# Side-chain replacements in a nanobody modelled against a fungal thioredoxin

The target was thioredoxin from *Conidiobolus coronatus*, a member of a family of small proteins that reduce disulfide bonds.

Target sequence: MIHEVTSEKEFNQTLQENETVIYDFSAEWCGPCRYIEPVVMELSEAYTDVKVYKLDVDKVSSVAESQRIRAMPTLKLYKNGQPVHEVIGPDQKAIENLFHN

The binder was a 124-residue nanobody (VHH), numbered here sequentially along its chain rather than by an antibody scheme.

Starting sequence: QVQLVESGGGLVQTGDSLRLSCAASGRNLSNYAFGWFRQAPGKERELVAAIYERYDFTYYADFAKGRFTISRDNAKNMLYLRMSSLKPEDTAVYYCAAIDVNRVSRYSENFDYWGQGTQVTVSS

Modelled complex:
């Protein structure tokens, strides 16, 4: 299952502790975010070398601001703590390709 | 492409109600979500409310909750904003806007189509 990160401190820790991280940025009011949840969960189980987390932009707004999340759903790929790719919107092929990086 | 035309603005008193209308035209309107933004002088445009009909949800900015209602009439291709309990701080130009229904955003740069705006002035 995908772990929800609920603080800025925890967000920073996940990026420091893991080489390859994908964050799923979402909100409860985001209909398309719910549409992609099953796909992201399946991919997280298939690509075990990629640590996948989720974050609610309303609950942790400081991270949403610092990571410049301005549309949802947004999935961001981090390598060694640095953002390297992102996908905005519920494009399942683009999301799958994010895991192949 | 989408064309949007607002109407219904005007001068009202504090505590009044007002309904804004937006006529939408174009192809594939079901691929878009619609919202209302407002812009007071010297301020940036801010989202008031949006309706994502494909996903059956609506969004309201905090200042709008409990006072404003967004709605659509698909048969007429109309978008409405009913505003009640109006305050002087609600004075602004109100814009109707459209966004790809699959992109959820509160930020004006993500909305692709805009109306011309309608002025709402709330006096004390």
């Amino acid at each position: 299952m995908i772990h929800e990160v609920t603080s800025e401190k925890e967000f920073n820790q996940t990026l420091q502790e893991n080489e390859t991280v994908i964050y799923d940025f979402s909100a409860e009011w985001c209909g398309p975010c719910r549409y992609i949840e099953p796909v992201v969960m399946e991919l997280s189980e298939a690509y075990t070398d990629v640590k996948v987390y989720k974050l609610d932009v309303d609950k942790v707004s400081s991270v949403a601001e610092s990571q410049r999340i301005r549309a949802m759903p947004t999935l961001k790929l981090y390598k060694n703590g640095q953002p390297v790719h992102e996908v905005i919107g519920p494009d399942q092929k683009a999301i799958e390709n994010l895991f192949h990086n | 492409q989408v064309q949007l035309v607002e109407s219904g603005g005007g001068l009202v008193q504090t505590g009044d109600s007002l309904r804004l209308s937006c006529a939408a035209s174009g192809r594939n309107l079901s691929n878009y979500a619609f919202g209302w933004f407002r812009q007071a002088p010297g301020k940036e445009r801010e989202l008031v409310a949006a309706i994502y009909e494909r996903y059956d949800f609506t969004y309201y900015a905090d200042f709008a909750k409990g006072r404003f209602t967004i709605s659509r009439d698909n048969a007429k291709n109309m978008l409405y904003l009913r505003m009640s309990s109006l305050k002087p701080e609600d004075t602004a130009v109100y814009y109707c806007a459209a966004i790809d229904v699959n992109r959820v955003s509160r930020y004006s740069e993500n909305f692709d189509y805009w109306g011309q705006g309608t002025q709402v002035t709330v006096s004390s």

The site on the target comprised the loop around W29 and C30, the helical residues G31, P32, R34 and Y35, and neighbouring segments bearing D58, R70 to M72, and P90. The nanobody approached it with CDR2 and CDR3. Binding was never measured; all structures and outcomes came from computational prediction. Each design was built from, and compared with, the best one so far, termed the reference.

## F57Y and Y59M

Modelling suggested that, upon F57Y and Y59M in CDR2, the binder lost much of its affinity. F57 had rested against the target's W29, C30 and G31, and Y59 against W29. The variant could not be placed reliably, so it remained unclear whether the added hydroxyl or the lost ring mattered more.

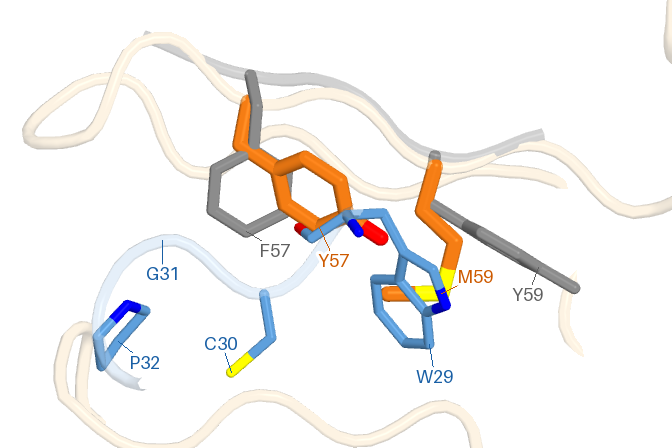
F57Y and Y59M, laid onto the earlier pose near target W29 to P32, with old side chains gray, new ones orange and target residues blue. Dashes in these pictures mark polar contacts in a single prediction; only those that persist from model to model count as bonds in the text.

## Y55L and N110S

Binding of the Y55L/N110S variant was predicted to be impaired. In CDR3, S110 preserved the asparagine's hydrogen bond to the target's R70 backbone. In CDR2, leucine touched only P32 where tyrosine had also covered G31, and binder N102 lost contact with target P90. Reduced coverage was a plausible cause, although neither replacement was tested alone.

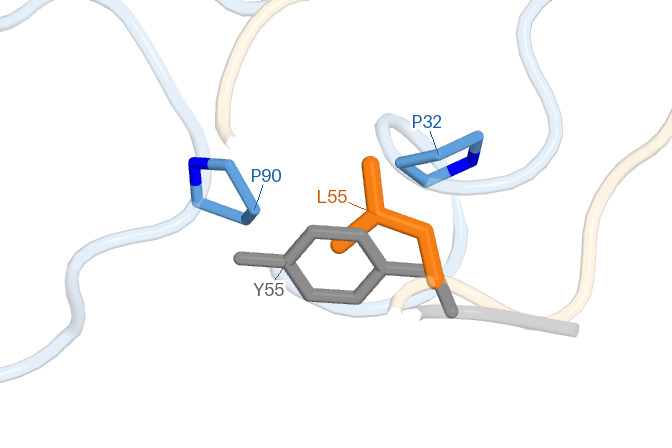
Y55L with target P32 and P90, the old binder laid onto the new pose.

## F57V and R106S

For the F57V/R106S variant, the computed strength of binding shrank sharply, and no dependable pose emerged. Both original side chains had lain against the target's W29, and R106 in CDR3 had formed a salt bridge with D58. The shorter replacements probably could not span these distances, and serine had no charge to offer.

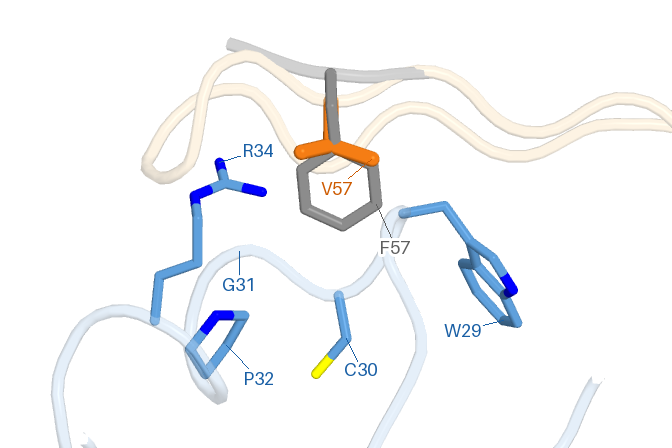
F57V near target W29 to P32 and R34, laid onto the earlier pose.

## Y59D and R106I

With Y59D and R106I installed, the nanobody was predicted to be a far inferior binder. Its position on the target was uncertain, but the replacements removed a ring from beside the target's W29 and the positive charge that had paired with D58. The starting design remained the reference.

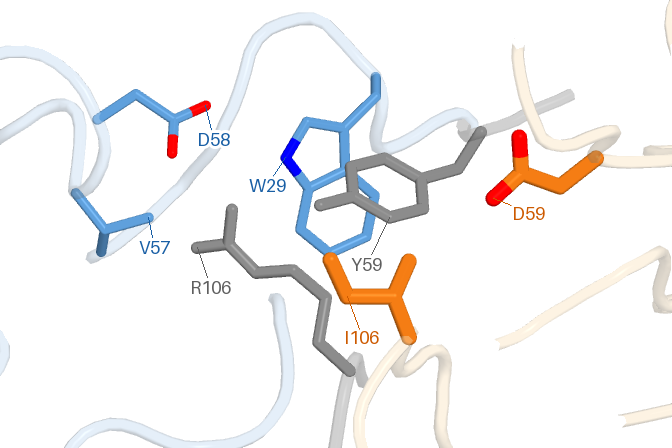
R106I and Y59D with target W29, V57 and D58.

## Y107F

The modelled binding of the Y107F variant was stronger than that of the reference. This CDR3 replacement removed only a hydroxyl group. Tyrosine had packed against the target's R70, whereas phenylalanine merely grazed W29, so its own contacts did not explain the gain. The variant became the reference.

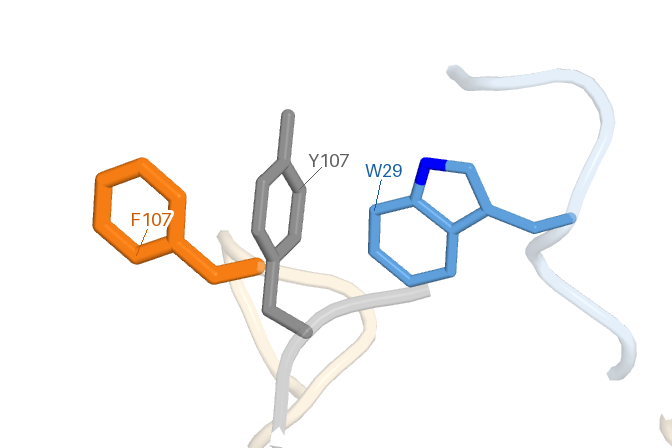
Y107F with target W29, the old binder laid onto the new pose.

## Y55A, S105N and S108G

Carrying Y55A, S105N and S108G, the design was expected to be a much weaker binder, and it had no reliable pose. In the new reference, Y55 covered the target's G31, P32 and Y35, S108 met W29, and S105 brushed W29 and R70 to M72. Alanine and glycine removed packing surface, while asparagine may have crowded its surroundings.

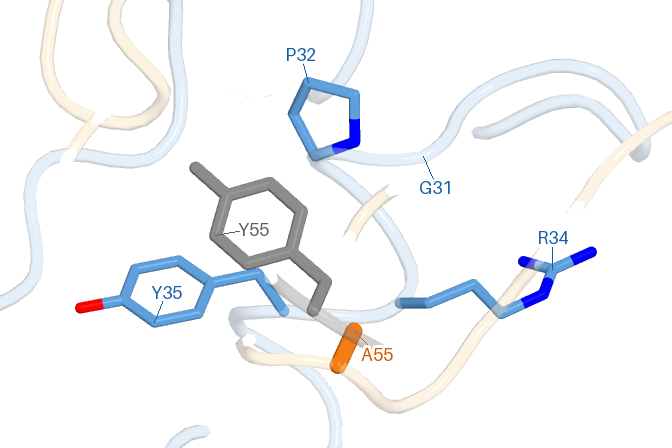
Y55A with target G31, P32, R34 and Y35.

## Y52I, F57Q and S108L

Upon Y52I, F57Q and S108L, modelling indicated a large loss of affinity. Y52 in CDR2 had lain on the target's G31 and P32, F57 on W29, G31 and R34, and S108 on W29. Giving up two aromatic rings while enlarging a small side chain may have spoiled the fit, but no trustworthy pose was available to show this.

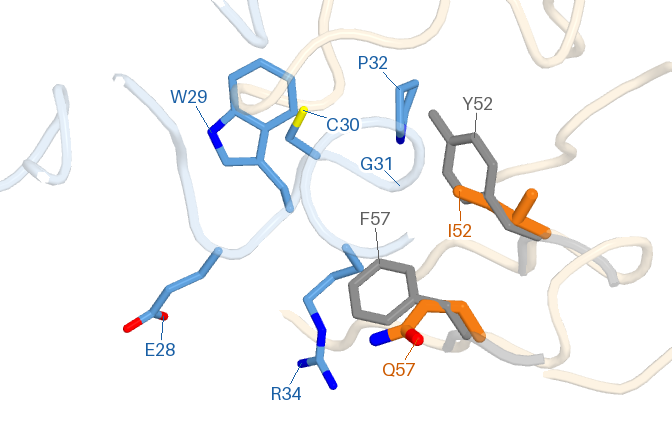
F57Q and Y52I near target E28 to P32 and R34, laid onto the earlier pose.

## Y52L, N102S and S105A

Predicted binding of the Y52L/N102S/S105A variant was severely impaired, and its placement was unresolved. The replacements removed the ring over the target's G31 and P32, shortened the CDR3 residue touching P90, and deleted a hydroxyl near R70 to M72. Their separate effects could not be distinguished.

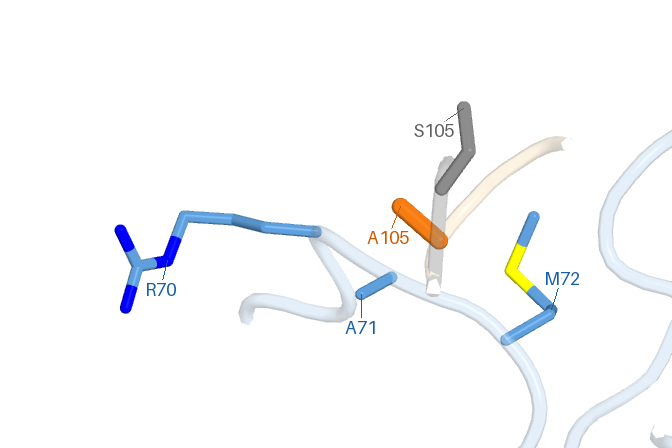
S105A with target R70, A71 and M72.

## Y55F, R106I and S108E

With Y55F, R106I and S108E, the expected strength of binding declined. F55 kept the target's P32 but lost G31 and Y35. I106 settled against W29, whereas arginine in this reference had reached V57, I69 and R70. E108 made no lasting contact where serine had met W29. The smaller footprint probably accounted for the decline.

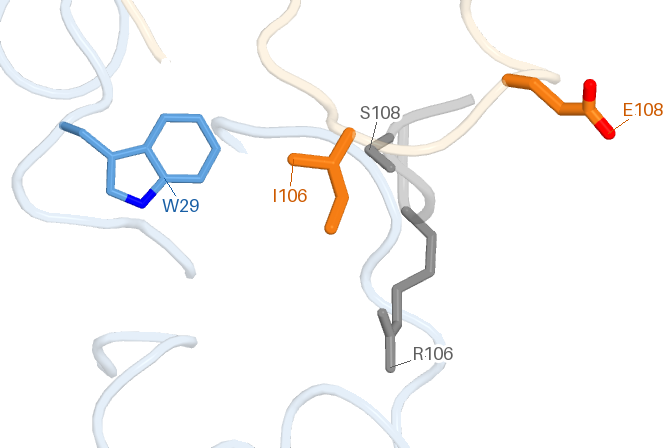
R106I and S108E with target W29, the old binder laid onto the new pose.

## Y55W and F57E

With Y55W and F57E installed, the nanobody was predicted to be a superior binder. W55 covered the target's G31, P32 and Y35 as tyrosine had, but with a broader ring. E57 gave up G31, kept W29, and turned a packing contact with R34 into a salt bridge. Binder Y52 also gained contact with W29. Charge pairing and the larger ring may both have helped, and the two replacements entered the reference together.

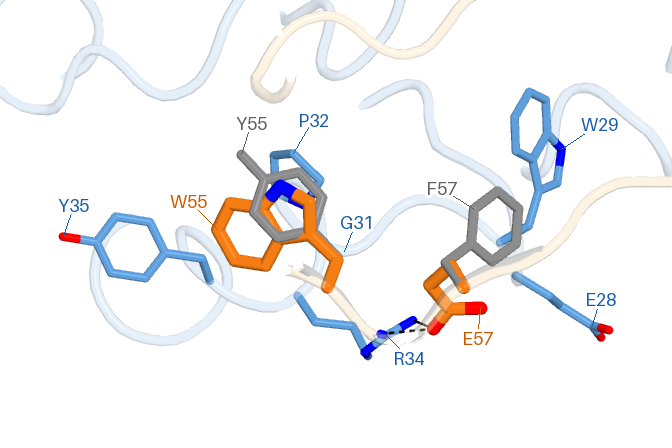
F57E and Y55W with target W29, G31, P32, R34 and Y35, the old binder laid onto the new pose.

## W55Y, V104I and E109D

Binding of the W55Y/V104I/E109D variant was computed to be weaker than that of the reference, and the pose shifted. In CDR3, I104 kept valine's backbone hydrogen bond with the target's M72 and its contact with W29 and P32, but no longer packed against C30 or M72. The shorter D109 lost the salt bridge to R70, and residue 55 exchanged G31 for P90.

Elsewhere, binder L47 reached W29, while Y52 traded its packing on W29 for a hydrogen bond to that residue's backbone and contact with C30. E57 left W29, and N102 left P90. The new contacts apparently did not repay the losses.

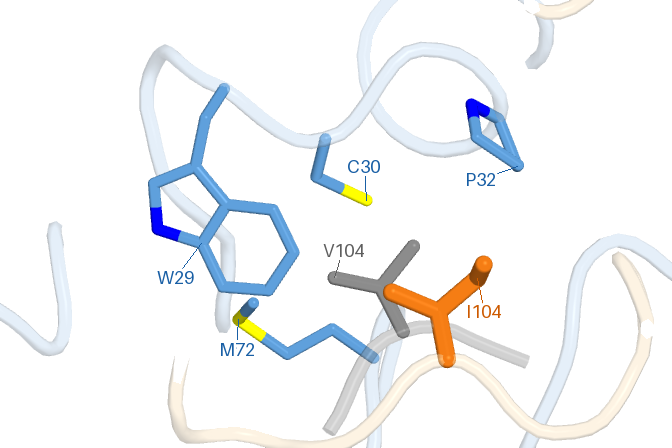
V104I with target W29, C30, P32 and M72.

## E57D

As a variant of the reference, E57D was predicted to be a far weaker binder. Aspartate retained the salt bridge with the target's R34 but lost the packing against W29. Because this replacement was made alone, it indicated that charge was not sufficient here. Glutamate's extra methylene group probably allowed one side chain to engage both residues.

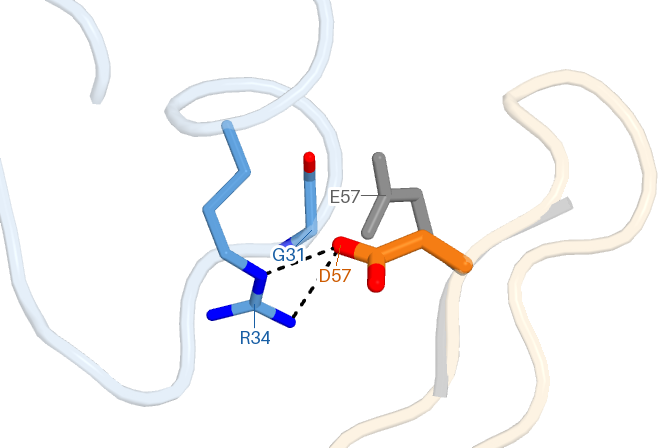
E57D with target G31 and R34, the old binder laid onto the new pose.

## Y52W, Y59W and R106K

Modelling suggested that the binder gained affinity upon Y52W, Y59W and R106K. Both tryptophans packed against the target's W29, as the tyrosines had, presumably with more surface. Arginine had only skimmed W29 in this reference, and lysine lightly touched both W29 and the oppositely charged D58. No single replacement could be credited, and all three were carried forward.

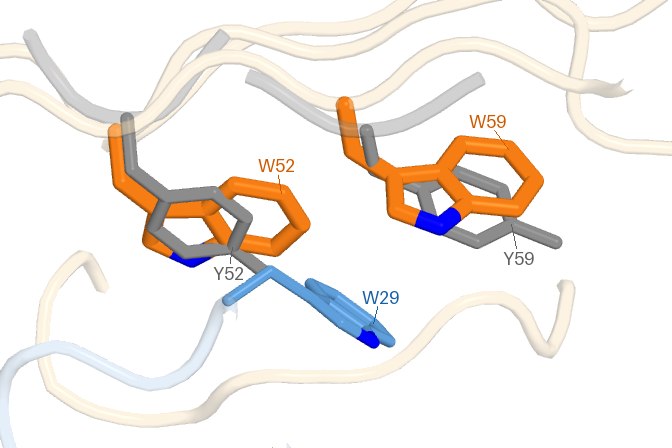
Y52W and Y59W with target W29.

## E57L and K106I

Binding of the E57L/K106I variant was expected to be greatly impaired. Leucine still met the target's W29 but could not form a salt bridge with R34. Isoleucine grazed W29 without reaching D58, and binder W52 lost its contact with W29. The result suggested that hydrophobic side chains were poor substitutes for this pair of charges.

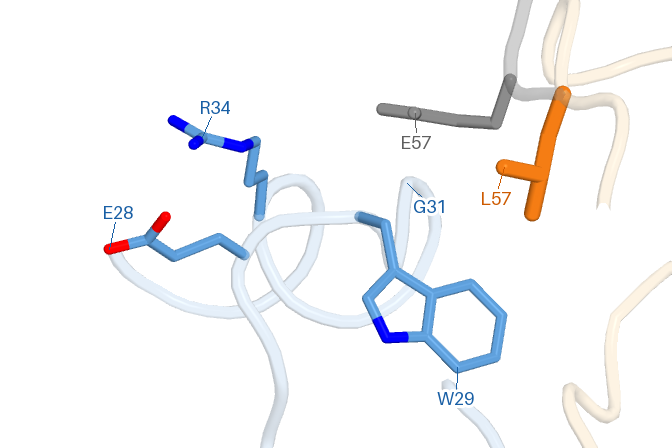
E57L with target E28, W29, G31 and R34.

## W55Y, E57F and F107Y

When W55Y, E57F and F107Y restored three starting residues, the computed strength of binding fell steeply. Y55 still covered the target's G31, P32 and Y35, and Y107 lay against R70, as F107 did in this reference. F57 touched W29 and G31, but the salt bridge with R34 was gone. This was the clearest difference, although the other reversions may have contributed.

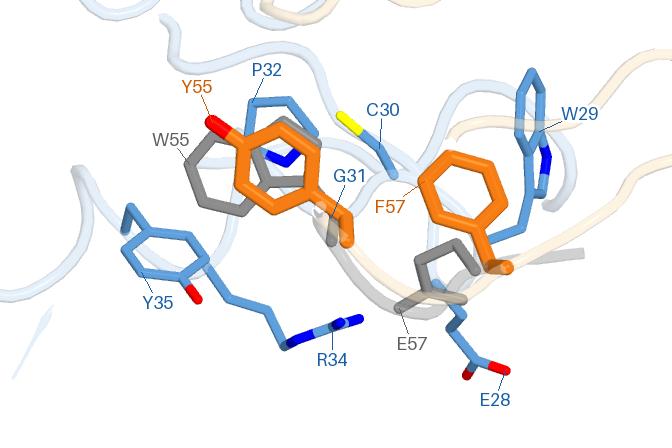
W55Y and E57F with target E28 to P32, R34 and Y35.

## W55Y, E57F and F107K

With W55Y, E57F and F107K in place, the nanobody was modelled as a much poorer binder. F57 spread across the target's W29 to P32 without pairing with R34, and Y55 touched P32 and P90 but not G31 or Y35. K107 found no stable partner, perhaps because R70 repelled it. Although binder K106 packed more firmly on W29, W52 left W29, S105 left A71, and E109 lost its salt bridge with R70.

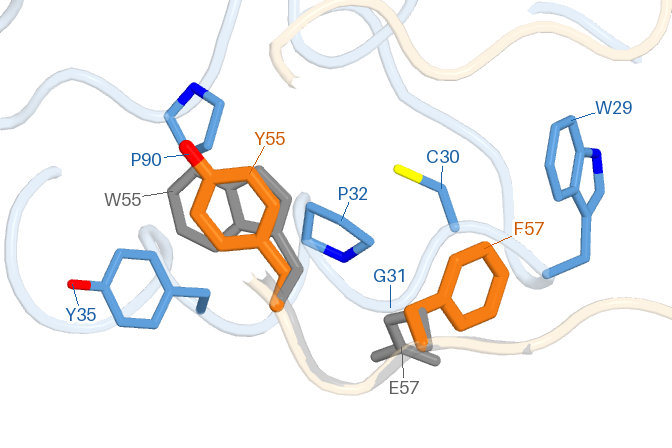
E57F and W55Y with target W29 to P32, Y35 and P90, the old binder laid onto the new pose.

## E57I and W59F

The predicted binding of the E57I/W59F variant was far weaker than that of the reference, and no credible pose was found. Isoleucine removed the charge facing the target's R34, and phenylalanine offered W29 a smaller ring. Either change could have destabilized the interface.

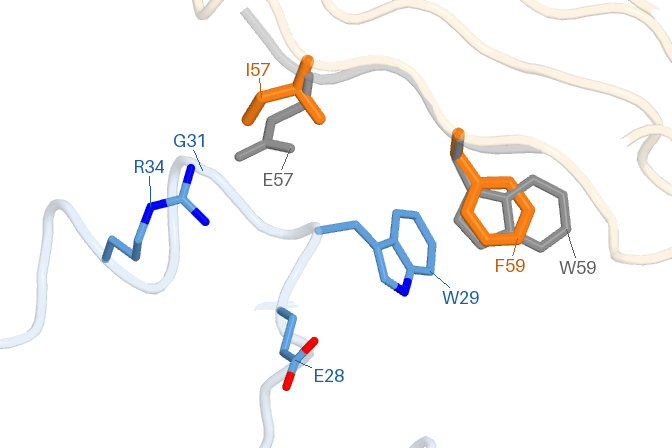
E57I and W59F near target E28, W29, G31 and R34, laid onto the earlier pose.

## V104K, S105A and F107I

Bearing V104K, S105A and F107I, the design was predicted to be a much less effective binder and could not be positioned with confidence. V104 had nestled among the target's W29, C30, P32 and M72, a nonpolar setting probably ill suited to lysine. Alanine removed the hydroxyl at position 105, where serine had bonded to the R70 backbone and touched A71, and isoleucine replaced the ring lying against R70.

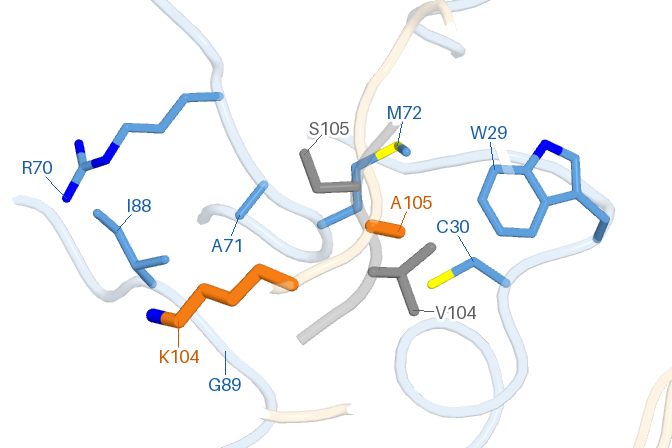
V104K and S105A with target W29, C30, R70 to M72, I88 and G89.

## The final design

The best design carried Y52W, Y55W, F57E, Y59W, R106K and Y107F. Its interface was modelled with confidence, and it was predicted to bind far better than the starting nanobody.

Final sequence: QVQLVESGGGLVQTGDSLRLSCAASGRNLSNYAFGWFRQAPGKERELVAAIWERWDETWYADFAKGRFTISRDNAKNMLYLRMSSLKPEDTAVYYCAAIDVNRVSKFSENFDYWGQGTQVTVSS

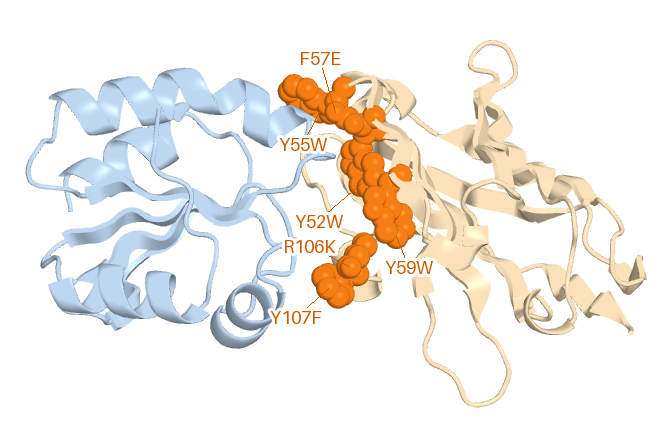
The whole final complex, with the target pale blue, the binder pale orange and side chains that differ from the start as orange spheres.

## What the target required of a binder

The predictions favored broad aromatic side chains in CDR2, with tryptophans at binder positions 52 and 59 against the target's W29 and at 55 across G31, P32 and Y35. Position 57 was best served by glutamate, which both packed against W29 and paired with R34.

In CDR3, the favored designs kept a compact valine at 104, set among the target's W29, C30, P32 and M72 and bonded backbone to backbone with M72. Target R70 was engaged by hydrogen bonds from S105 and N110 to its backbone, a salt bridge from E109, and the ring at 107, where phenylalanine was preferred to tyrosine. Binder N102 and R103 touched P90 and A71, respectively, and position 106 retained a positive charge.

The change most clearly disfavored was shortening E57 to aspartate. The predictions also argued against nonaromatic residues at 52, 55 and 59, removing the charge at 57 or 106, shortening E109, enlarging V104, and placing lysine at 107. These latter cautions were less certain, because each rested on designs containing several replacements.